# Fitting an antibody to the surface of MazF

The surface we were looking at lay on MazF, an mRNA interferase from Alphaproteobacteria. It combined nonpolar side chains from a strand and a neighbouring loop with a stretch of accessible backbone, and charged residues stood around its edges.

Here was the target: MRRCDVVIVALPGDKPRPALVLQSDELLQSASVLVCPFTSGLEFASPHRVVLEPATANGLRSASVLMTEKMQAIRREKCGDVIGHLTASEMAVVEPQLAFVLGLGSTGTS

And here was the starting antibody Fv: VH: EVKLVESGGDLVKPGGSLKLSCAASGFTISDYNMSWVRQTPDKRLEWVATIKSENDEKYYPDSVKGRFTISRDNAKNTLYLQIDSLKSEDTAIYFCARHKGLDGMSYWGQGTSVTVSS VL: DIVMTQSPATLSVTPGDRVSLSCRASQTDLDYVHWYQQKSHESPRLLIKFAEYLQSGIPSRFSGSGSGSDFTLSINSVEPEDVGVYYCQNQENYPYTFGGGTKLEIK

Computed backbone of the complex, before any changes:
């Protein structure tokens, strides 16, 4: 498991769903892993979220919305088998939105 | 190819002991959680032991705790189950299984048969 | 301990039928519920993870649904090779527990 992998996780109060591993590879031995969940409900898209298309490489079964503001830490043991990995081009779309929801960077760059 | 092969099942008397082995190939056994699951003659499945990949923590149900010991030898890439103080209700086919986290047991061996009889 | 209760115990069907197998947990809010198939003289095979995620290599006629305490395995068009016993499993918490199984037969 490494950064940009996709795993299935159950987050508190939520059903199991695909989640993007955001944790730096240098920190992946920690007991907690930072992840960000997807939803298949496209009605949940918004300007701060990212819609990704299904691909063999990313392991998504349908068009999915990365819920960037719902990133959270989970126990490492919940990070099971890797189902996919986001490409560099997919991450180039995702990372600006992660920075936006964290308040990183200047106004008007998003 | 991921493969798991159990051995060491036998006919034993009540109170006896056995050591079961599970030879793993196609993966490094210490990278995964490993479990033993048994199937009794009535076809019910019962989980009996897990050893965790990271810290070698071991877990057992109350029905076997104190009598069963799971272990592994990473140099031999082999999982073990020591089964002591055997009872008639321990009669089963014993499978080893591999899993990552809580993701279900995705690979199983063929099983080894244990019969406890007077 | 979480008890997993499966019904029916036996299901006899004709090839091409749509079937549903039920699994009920004694505790609600389970997410890590998995389904296995065991054919005669074989080891169990993982079919579905997390109630609904189809394992790689499993035919698309298999599907899973449910949440909380009620889970369903469906086969939308049964084939003769689907004969066997189907088990649901709790892997949420120790002890891991299996349902008693549903035997699927062809008439």
């Amino acid at each position: 498991m490494r950064r940009c992998d996709v795993v299935i996780v159950a987050l508190p109060g939520d059903k199991p769903r695909p989640a993007l591993v955001l944790q730096s590879d240098e920190l992946l031995q920690s007991a907690s892993v930072l992840v960000c969940p997807f939803t298949s409900g496209l009605e949940f898209a918004s300007p701060h979220r990212v819609v990704l298309e299904p691909a063999t490489a990313n392991g998504l079964r349908s068009a999915s919305v990365l819920m960037t503001e719902k990133m959270q830490a989970i126990r490492r043991e919940k990070c099971g088998d890797v189902i996919g990995h986001l490409t560099a081009s997919e991450m180039a779309v995702v990372e600006p939105q992660l920075a936006f929801v964290l308040g990183l960077g200047s106004t008007g760059t998003s | 190819e991921v493969k798991l092969v159990e051995s060491g099942g036998d006919l034993v008397k009540p109170g006896g002991s056995l050591k079961l082995s599970c030879a793993a190939s196609g993966f490094t056994i210490s990278d995964y959680n490993m479990s033993w699951v048994r199937q009794t003659p009535d076809k019910r499945l019962e989980w009996v032991a897990t050893i965790k990949s990271e810290n070698d923590e071991k877990y057992y149900p109350d029905s076997v705790k104190g009598r069963f010991t799971i272990s592994r030898d990473n140099a031999k890439n082999t999982l073990y189950l020591q089964i002591d103080s055997l009872k008639s209700e321990d009669t089963a086919i014993y499978f080893c299984a591999r899993h990552k986290g809580l993701d279900g047991m995705s690979y199983w061996g063929q099983g080894t048969s244990v019969t406890v009889s007077s | 301990d979480i008890v997993m209760t499966q019904s029916p115990a036996t299901l006899s069907v004709t090839p091409g039928d749509r079937v549903s197998l039920s699994c009920r947990a004694s505790q609600t809010d389970l997410d890590y519920v998995h389904w296995y198939q065991q054919k005669s003289h074989e080891s169990p095979r993982l079919l579905i993870k997390f109630a609904e995620y189809l394992q790689s290599g499993i035919p698309s006629r298999f599907s899973g649904s449910g949440s909380g305490s009620d889970f369903t395995l469906s086969i939308n068009s049964v084939e003769p090779e689907d004969v066997g016993v189907y088990y649901c499993q709790n892997q949420e918490n120790y002890p891991y527990t299996f349902g008693g199984g549903t035997k699927l037969e062809i008439k």

Every structure I describe, and every gain or loss in binding, was computed rather than measured. Antibody residues carry HC or LC, for heavy or light chain, and all others belong to MazF. Numbering is sequential along each chain.

At the start, HC K52 formed a salt bridge with target E77, while HC K100 and HC D103 lay against G80. LC D31, LC Y32, LC F50 and LC Y53 between them covered I8, A10, P16 and R61. A script then made each mutant from the running best.

## HC K100Y and LC L54P

My comment on this pair: it seemed to help predicted binding greatly, and it became the running best. In CDR-H3, the lysine had rested on target G80 and D81. The tyrosine kept those contacts and reached M1, perhaps because a ring offers a broader packing face. LC position 54 only grazed R61, before and after. Elsewhere, LC Y32 gained a hydrogen bond to the K78 backbone. Neither replacement could take sole credit.

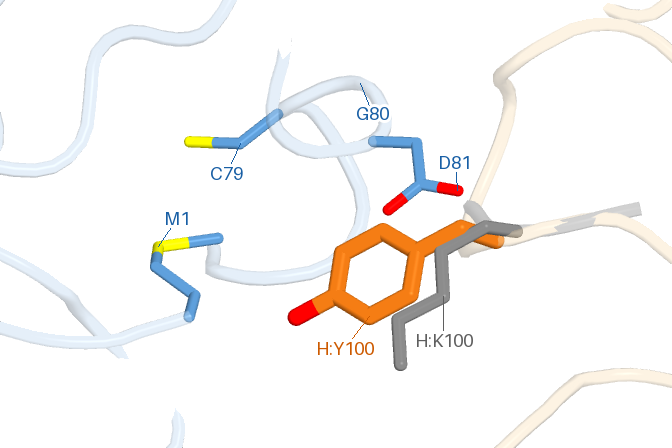
HC K100Y beside target M1, C79, G80 and D81, with the old side chain gray, the new one orange and the target's residues blue. These views use one predicted model apiece and draw its polar contacts as dashes; the text follows the consensus of the predictions, so the two can differ.

## HC L102I, HC D103G, LC P54L and LC Y96W

On evaluation, this mutant was predicted to bind far more weakly than the running best. HC L102 had shared a backbone hydrogen bond with target E77, and HC D103 had bonded to the D81 backbone. The light-chain positions had made little contact. No reliable pose emerged, so I could only suspect that glycine removed an anchor and loosened the loop.

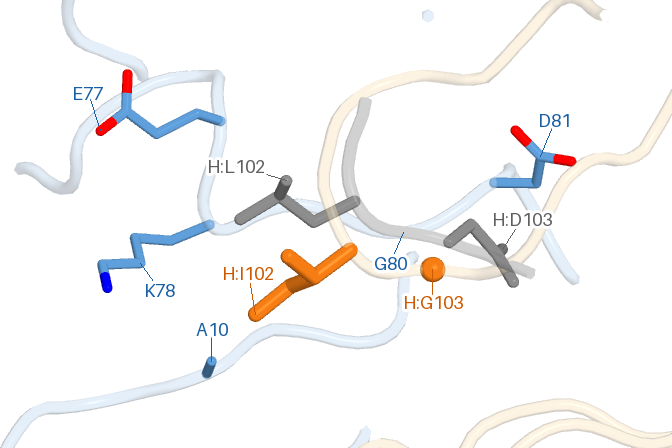
HC L102I and HC D103G near target E77, K78, G80 and D81.

## HC Y32H, HC Y100Q, HC D103V and LC Y53L

These replacements were expected to leave the antibody much less able to bind. They removed the ring on target M1, the side chain bonded to the D81 backbone, and a tyrosine spanning I8, P16 and P18. HC Y32 had merely brushed D81. The mutant could not be placed with confidence, and any of these losses might have mattered.

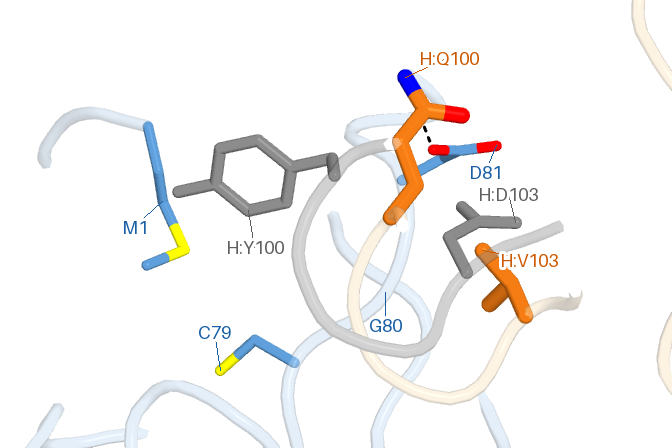
HC Y100Q and HC D103V near target M1, C79, G80 and D81.

## LC Y32R, LC F50Y and LC Y53A

My reading of the prediction was that this set weakened binding sharply. LC Y32 had hydrogen-bonded to the backbone at target A10 and K78, while the other two rings covered I8 and P16. The new pose was uncertain, but adding charge and a hydroxyl while deleting a ring plausibly suited this nonpolar patch poorly.

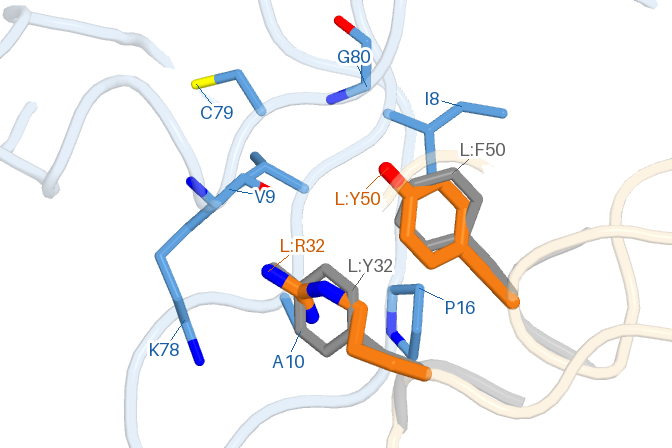
LC F50Y and LC Y32R, laid onto the earlier pose, near target I8, A10, P16 and K78.

## HC H99S, HC L102I and LC D31H

Taken together, these appeared to favor modelled binding, and all were carried forward. The pose shifted. Where leucine had touched target E77, HC I102 nestled against I8, V9, A10, K78 and C79, pairing its backbone with that of C79. In CDR-L1, LC H31 lay on K15 and P16, where aspartate had met A10 and P16. HC position 99 made no lasting contact either way.

HC E54 also gained a salt bridge to R75, while LC Y32 lost its hydrogen bonds. The isoleucine's fit was a tempting explanation, but that replacement had also appeared in a losing mutant, so context probably mattered.

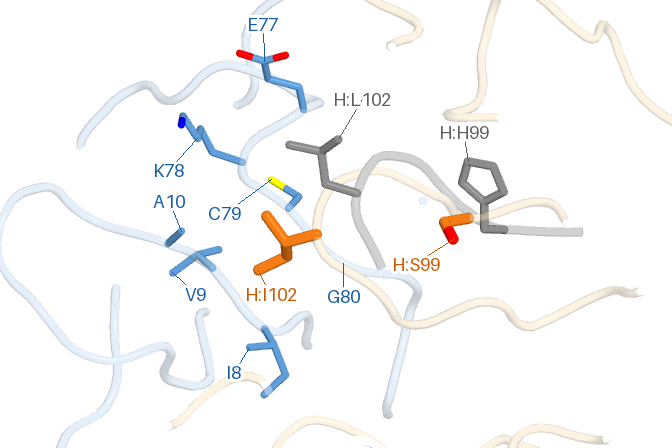
HC L102I and HC H99S with target I8, V9, A10, K78 and C79.

## HC I102V, HC D103G and LC Y53A

My note here was that predicted binding suffered badly. Valine shortened the side chain against target I8, V9 and A10. Glycine removed the group bonded to the D81 backbone, and alanine removed a ring that by then lay on I8, R61 and I83. No dependable pose remained, perhaps because so much was trimmed at once.

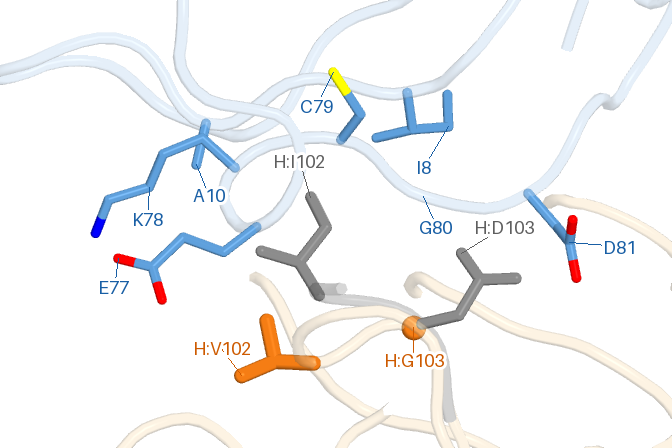
HC I102V and HC D103G, laid onto the earlier pose, near target I8, A10, C79 and D81.

## HC K58T, HC G104A, LC A51I and LC N93S

Once evaluated, this mutant was predicted to bind more strongly, and it became the running best. None of these positions touched the target steadily, before or after. LC E52, next to one of them, gained packing against target R61. An indirect effect on loop shape was possible, but the contacts did not settle the cause.

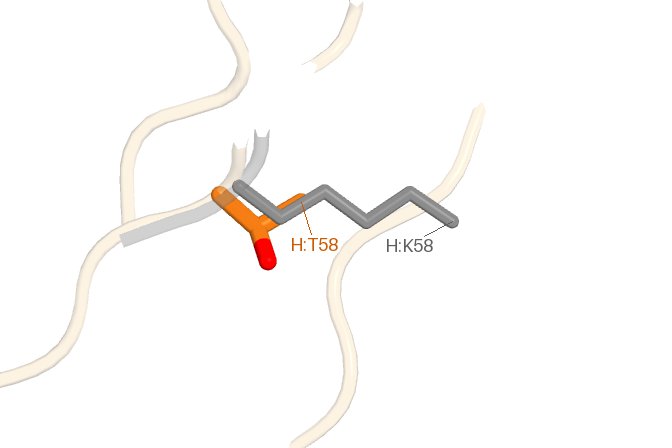
HC K58T, with no target residue close enough to be drawn.

## HC E54H and HC I102M

This pair was computed to leave the antibody far less able to bind. In CDR-H2, histidine still touched target E77 but lost the glutamate's salt bridge with R75. Methionine kept the isoleucine's contacts and added G80 and a backbone bond to E77. So extra contacts did not guarantee improvement. The lost charge pair or methionine's flexibility may have outweighed them.

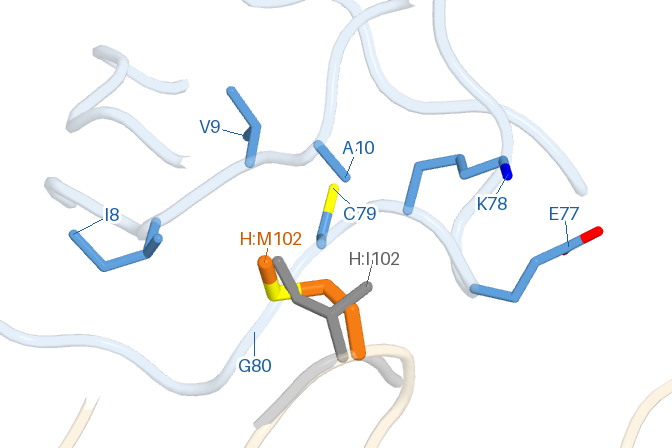
HC I102M among target I8, V9, A10 and E77 through G80.

## LC Y32I, LC E52D and LC Y53W

My guess, following the prediction, was that these weakened binding. Isoleucine barely reached target P16, where tyrosine had rested. The shorter aspartate kept the backbone hydrogen bond to R61 but lost the packing. Tryptophan added P18, while HC I102 lost I8 and gained a backbone bond to E77. Apparently the gains did not cover the losses.

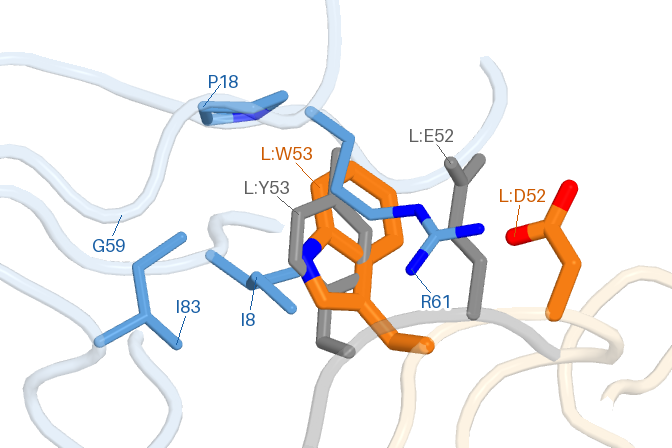
LC Y53W and LC E52D near target I8, P18, R61 and I83.

## HC G101P, HC I102A and LC F50T

As a group, these appeared to disfavor modelled binding heavily. HC I102 and LC F50 had both pressed on target I8, and both became smaller. Proline restricted the backbone where glycine had skimmed E77 and C79. Without a trustworthy pose, lost packing and a distorted loop both remained candidates.

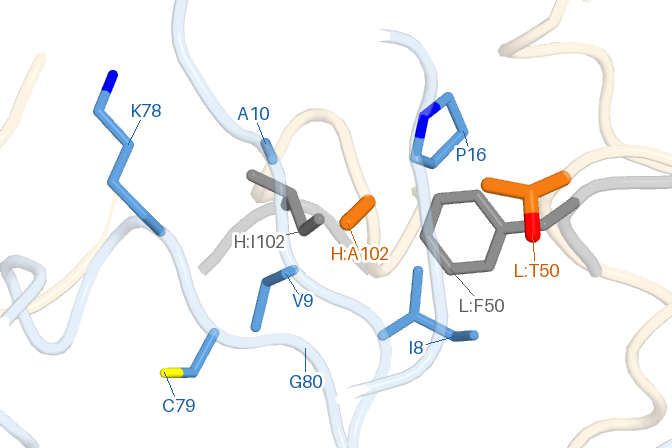
HC I102A and LC F50T near target I8, A10, P16 and C79.

## HC S106N and LC Y53H

The verdict on this pair was that it seemed to hurt predicted binding. Asparagine made a hydrogen bond to target D81, which serine had hardly touched, though HC Y100 lost its packing there. Histidine kept I8 but gave up the tyrosine's contacts with R61 and I83. I inferred that the new bond could not repay the lost coverage.

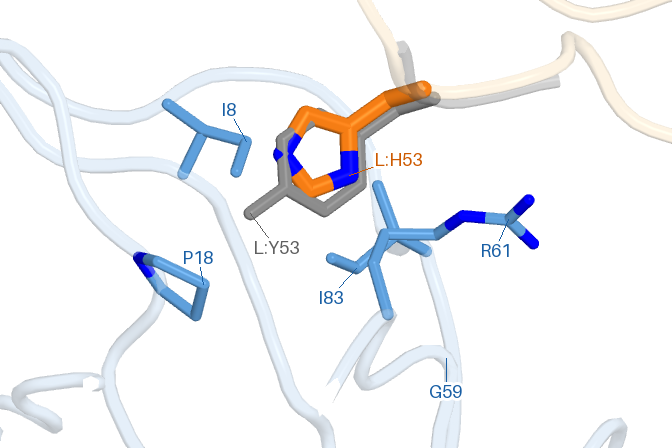
LC Y53H near target I8, P18, R61 and I83.

## HC Y100F, HC A104G and LC P54L

Evaluation put this mutant's predicted binding far below the running best. Phenylalanine touched the same residues as tyrosine, and HC position 104 stayed out of contact. Leucine lost the packing that LC P54 by then made on target R61, while LC Y53 gained P18. These modest changes did not explain so large a drop.

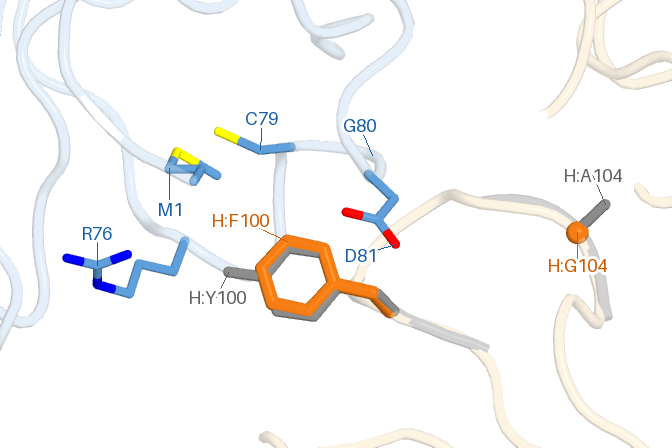
HC Y100F and HC A104G with target M1, C79, G80 and D81.

## HC D56G, HC S99L, LC H31D and LC P54L

This mutant was expected to be less able to bind. Neither heavy-chain position held a steady contact, before or after. On the light chain, aspartate kept target P16 but lost K15, and leucine again lost R61. Those edge contacts may have been worth keeping.

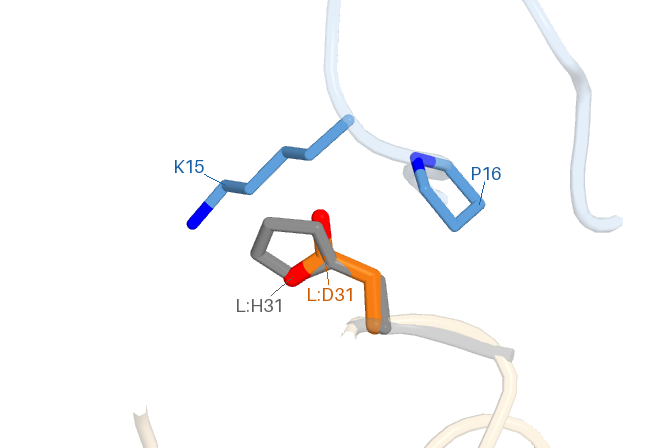
LC H31D beside target K15 and P16.

## HC G101R, HC I102R, HC D103G and LC Y53L

I took the prediction to mean that these weakened binding severely. No convincing pose was found. Long, charged arginines probably fitted poorly where the loop had met target I8, V9 and A10. The aspartate bonded to D81 and the ring on I83 were gone as well.

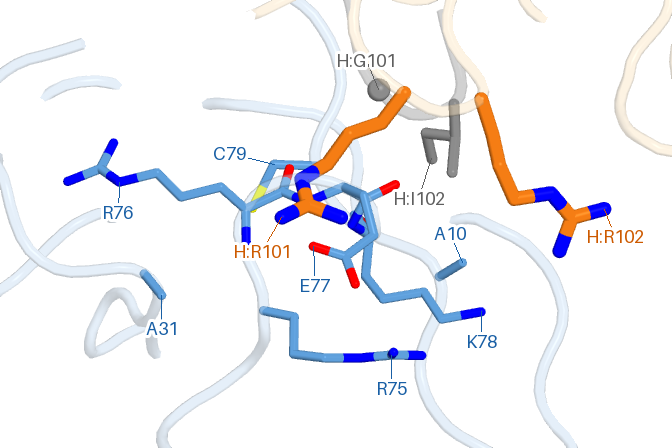
HC I102R and HC G101R, laid onto the earlier pose, near target A10 and R75 through C79.

## HC E54K and LC Y32I

Taken as a pair, these appeared to disfavor computed binding. Isoleucine still lay on target P16, as tyrosine had. Lysine lost the salt bridge to R75 and found no steady partner, even with acidic E77 nearby. That suggested the R75 pairing was worth more than relief from repulsion by E77.

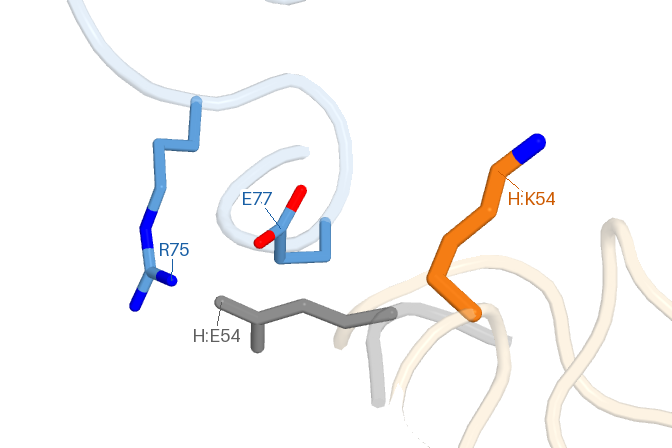
HC E54K with target R75 and E77.

## LC H31K, LC K49R, LC F50H and LC E52L

My comment here: predicted binding seemed to fall steeply. LC H31 had covered target K15 and P16, LC F50 had covered I8 and P16, and LC E52 had held R61. The framework residue LC K49 had only grazed D81 and I83. The pose was unresolved, but a lysine near K15 and a polar ring on I8 were plausible liabilities.

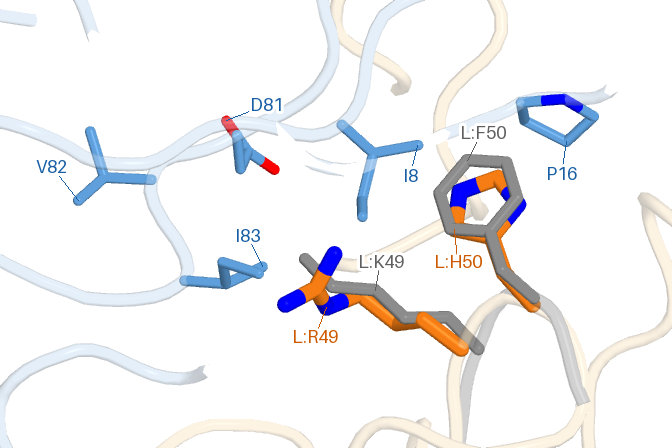
LC K49R and LC F50H, laid onto the earlier pose, near target I8, P16, D81 and I83.

## The resulting design and what MazF asked of it

The overall best came from HC K58T, HC G104A, LC A51I and LC N93S, on top of HC H99S, HC K100Y, HC L102I, LC D31H and LC L54P. It was predicted to bind far better than the start, with a confidently modelled interface.

Its sequence was: VH: EVKLVESGGDLVKPGGSLKLSCAASGFTISDYNMSWVRQTPDKRLEWVATIKSENDETYYPDSVKGRFTISRDNAKNTLYLQIDSLKSEDTAIYFCARSYGIDAMSYWGQGTSVTVSS VL: DIVMTQSPATLSVTPGDRVSLSCRASQTDLHYVHWYQQKSHESPRLLIKFIEYPQSGIPSRFSGSGSGSDFTLSINSVEPEDVGVYYCQNQESYPYTFGGGTKLEIK

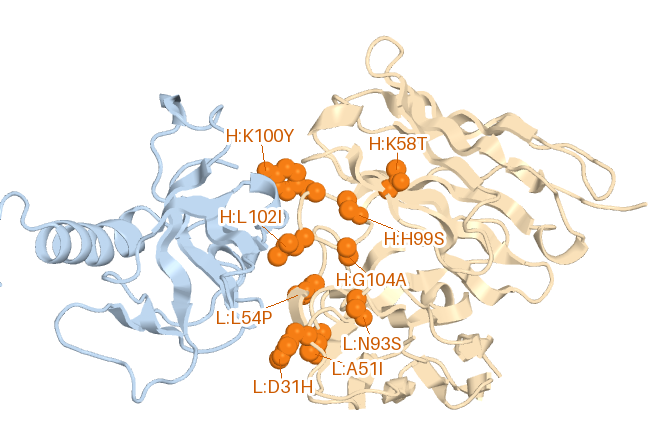
The final complex, with the target pale blue, the binder pale orange and side chains that differ from the start as orange spheres.

So what did this surface want? Replacements always came in groups, so these lessons were inferences. In CDR-H3, the predictions favored tyrosine at HC 100 over target M1 and C79 through D81. They favored a branched, nonpolar isoleucine at HC 102 against I8, V9 and A10, with its backbone paired to C79. They also favored acids at HC 103, for the D81 backbone, and at HC 54, for R75, despite like charges nearby.

On the light chain, the predictions favored rings: LC H31 and LC Y32 on P16, LC F50 across I8 and P16, and LC Y53 across I8, R61 and I83, with LC E52 and LC P54 also against R61. They went against mutants that swapped out those rings, removed either heavy-chain acid, or put a smaller, longer or charged side chain at HC 102.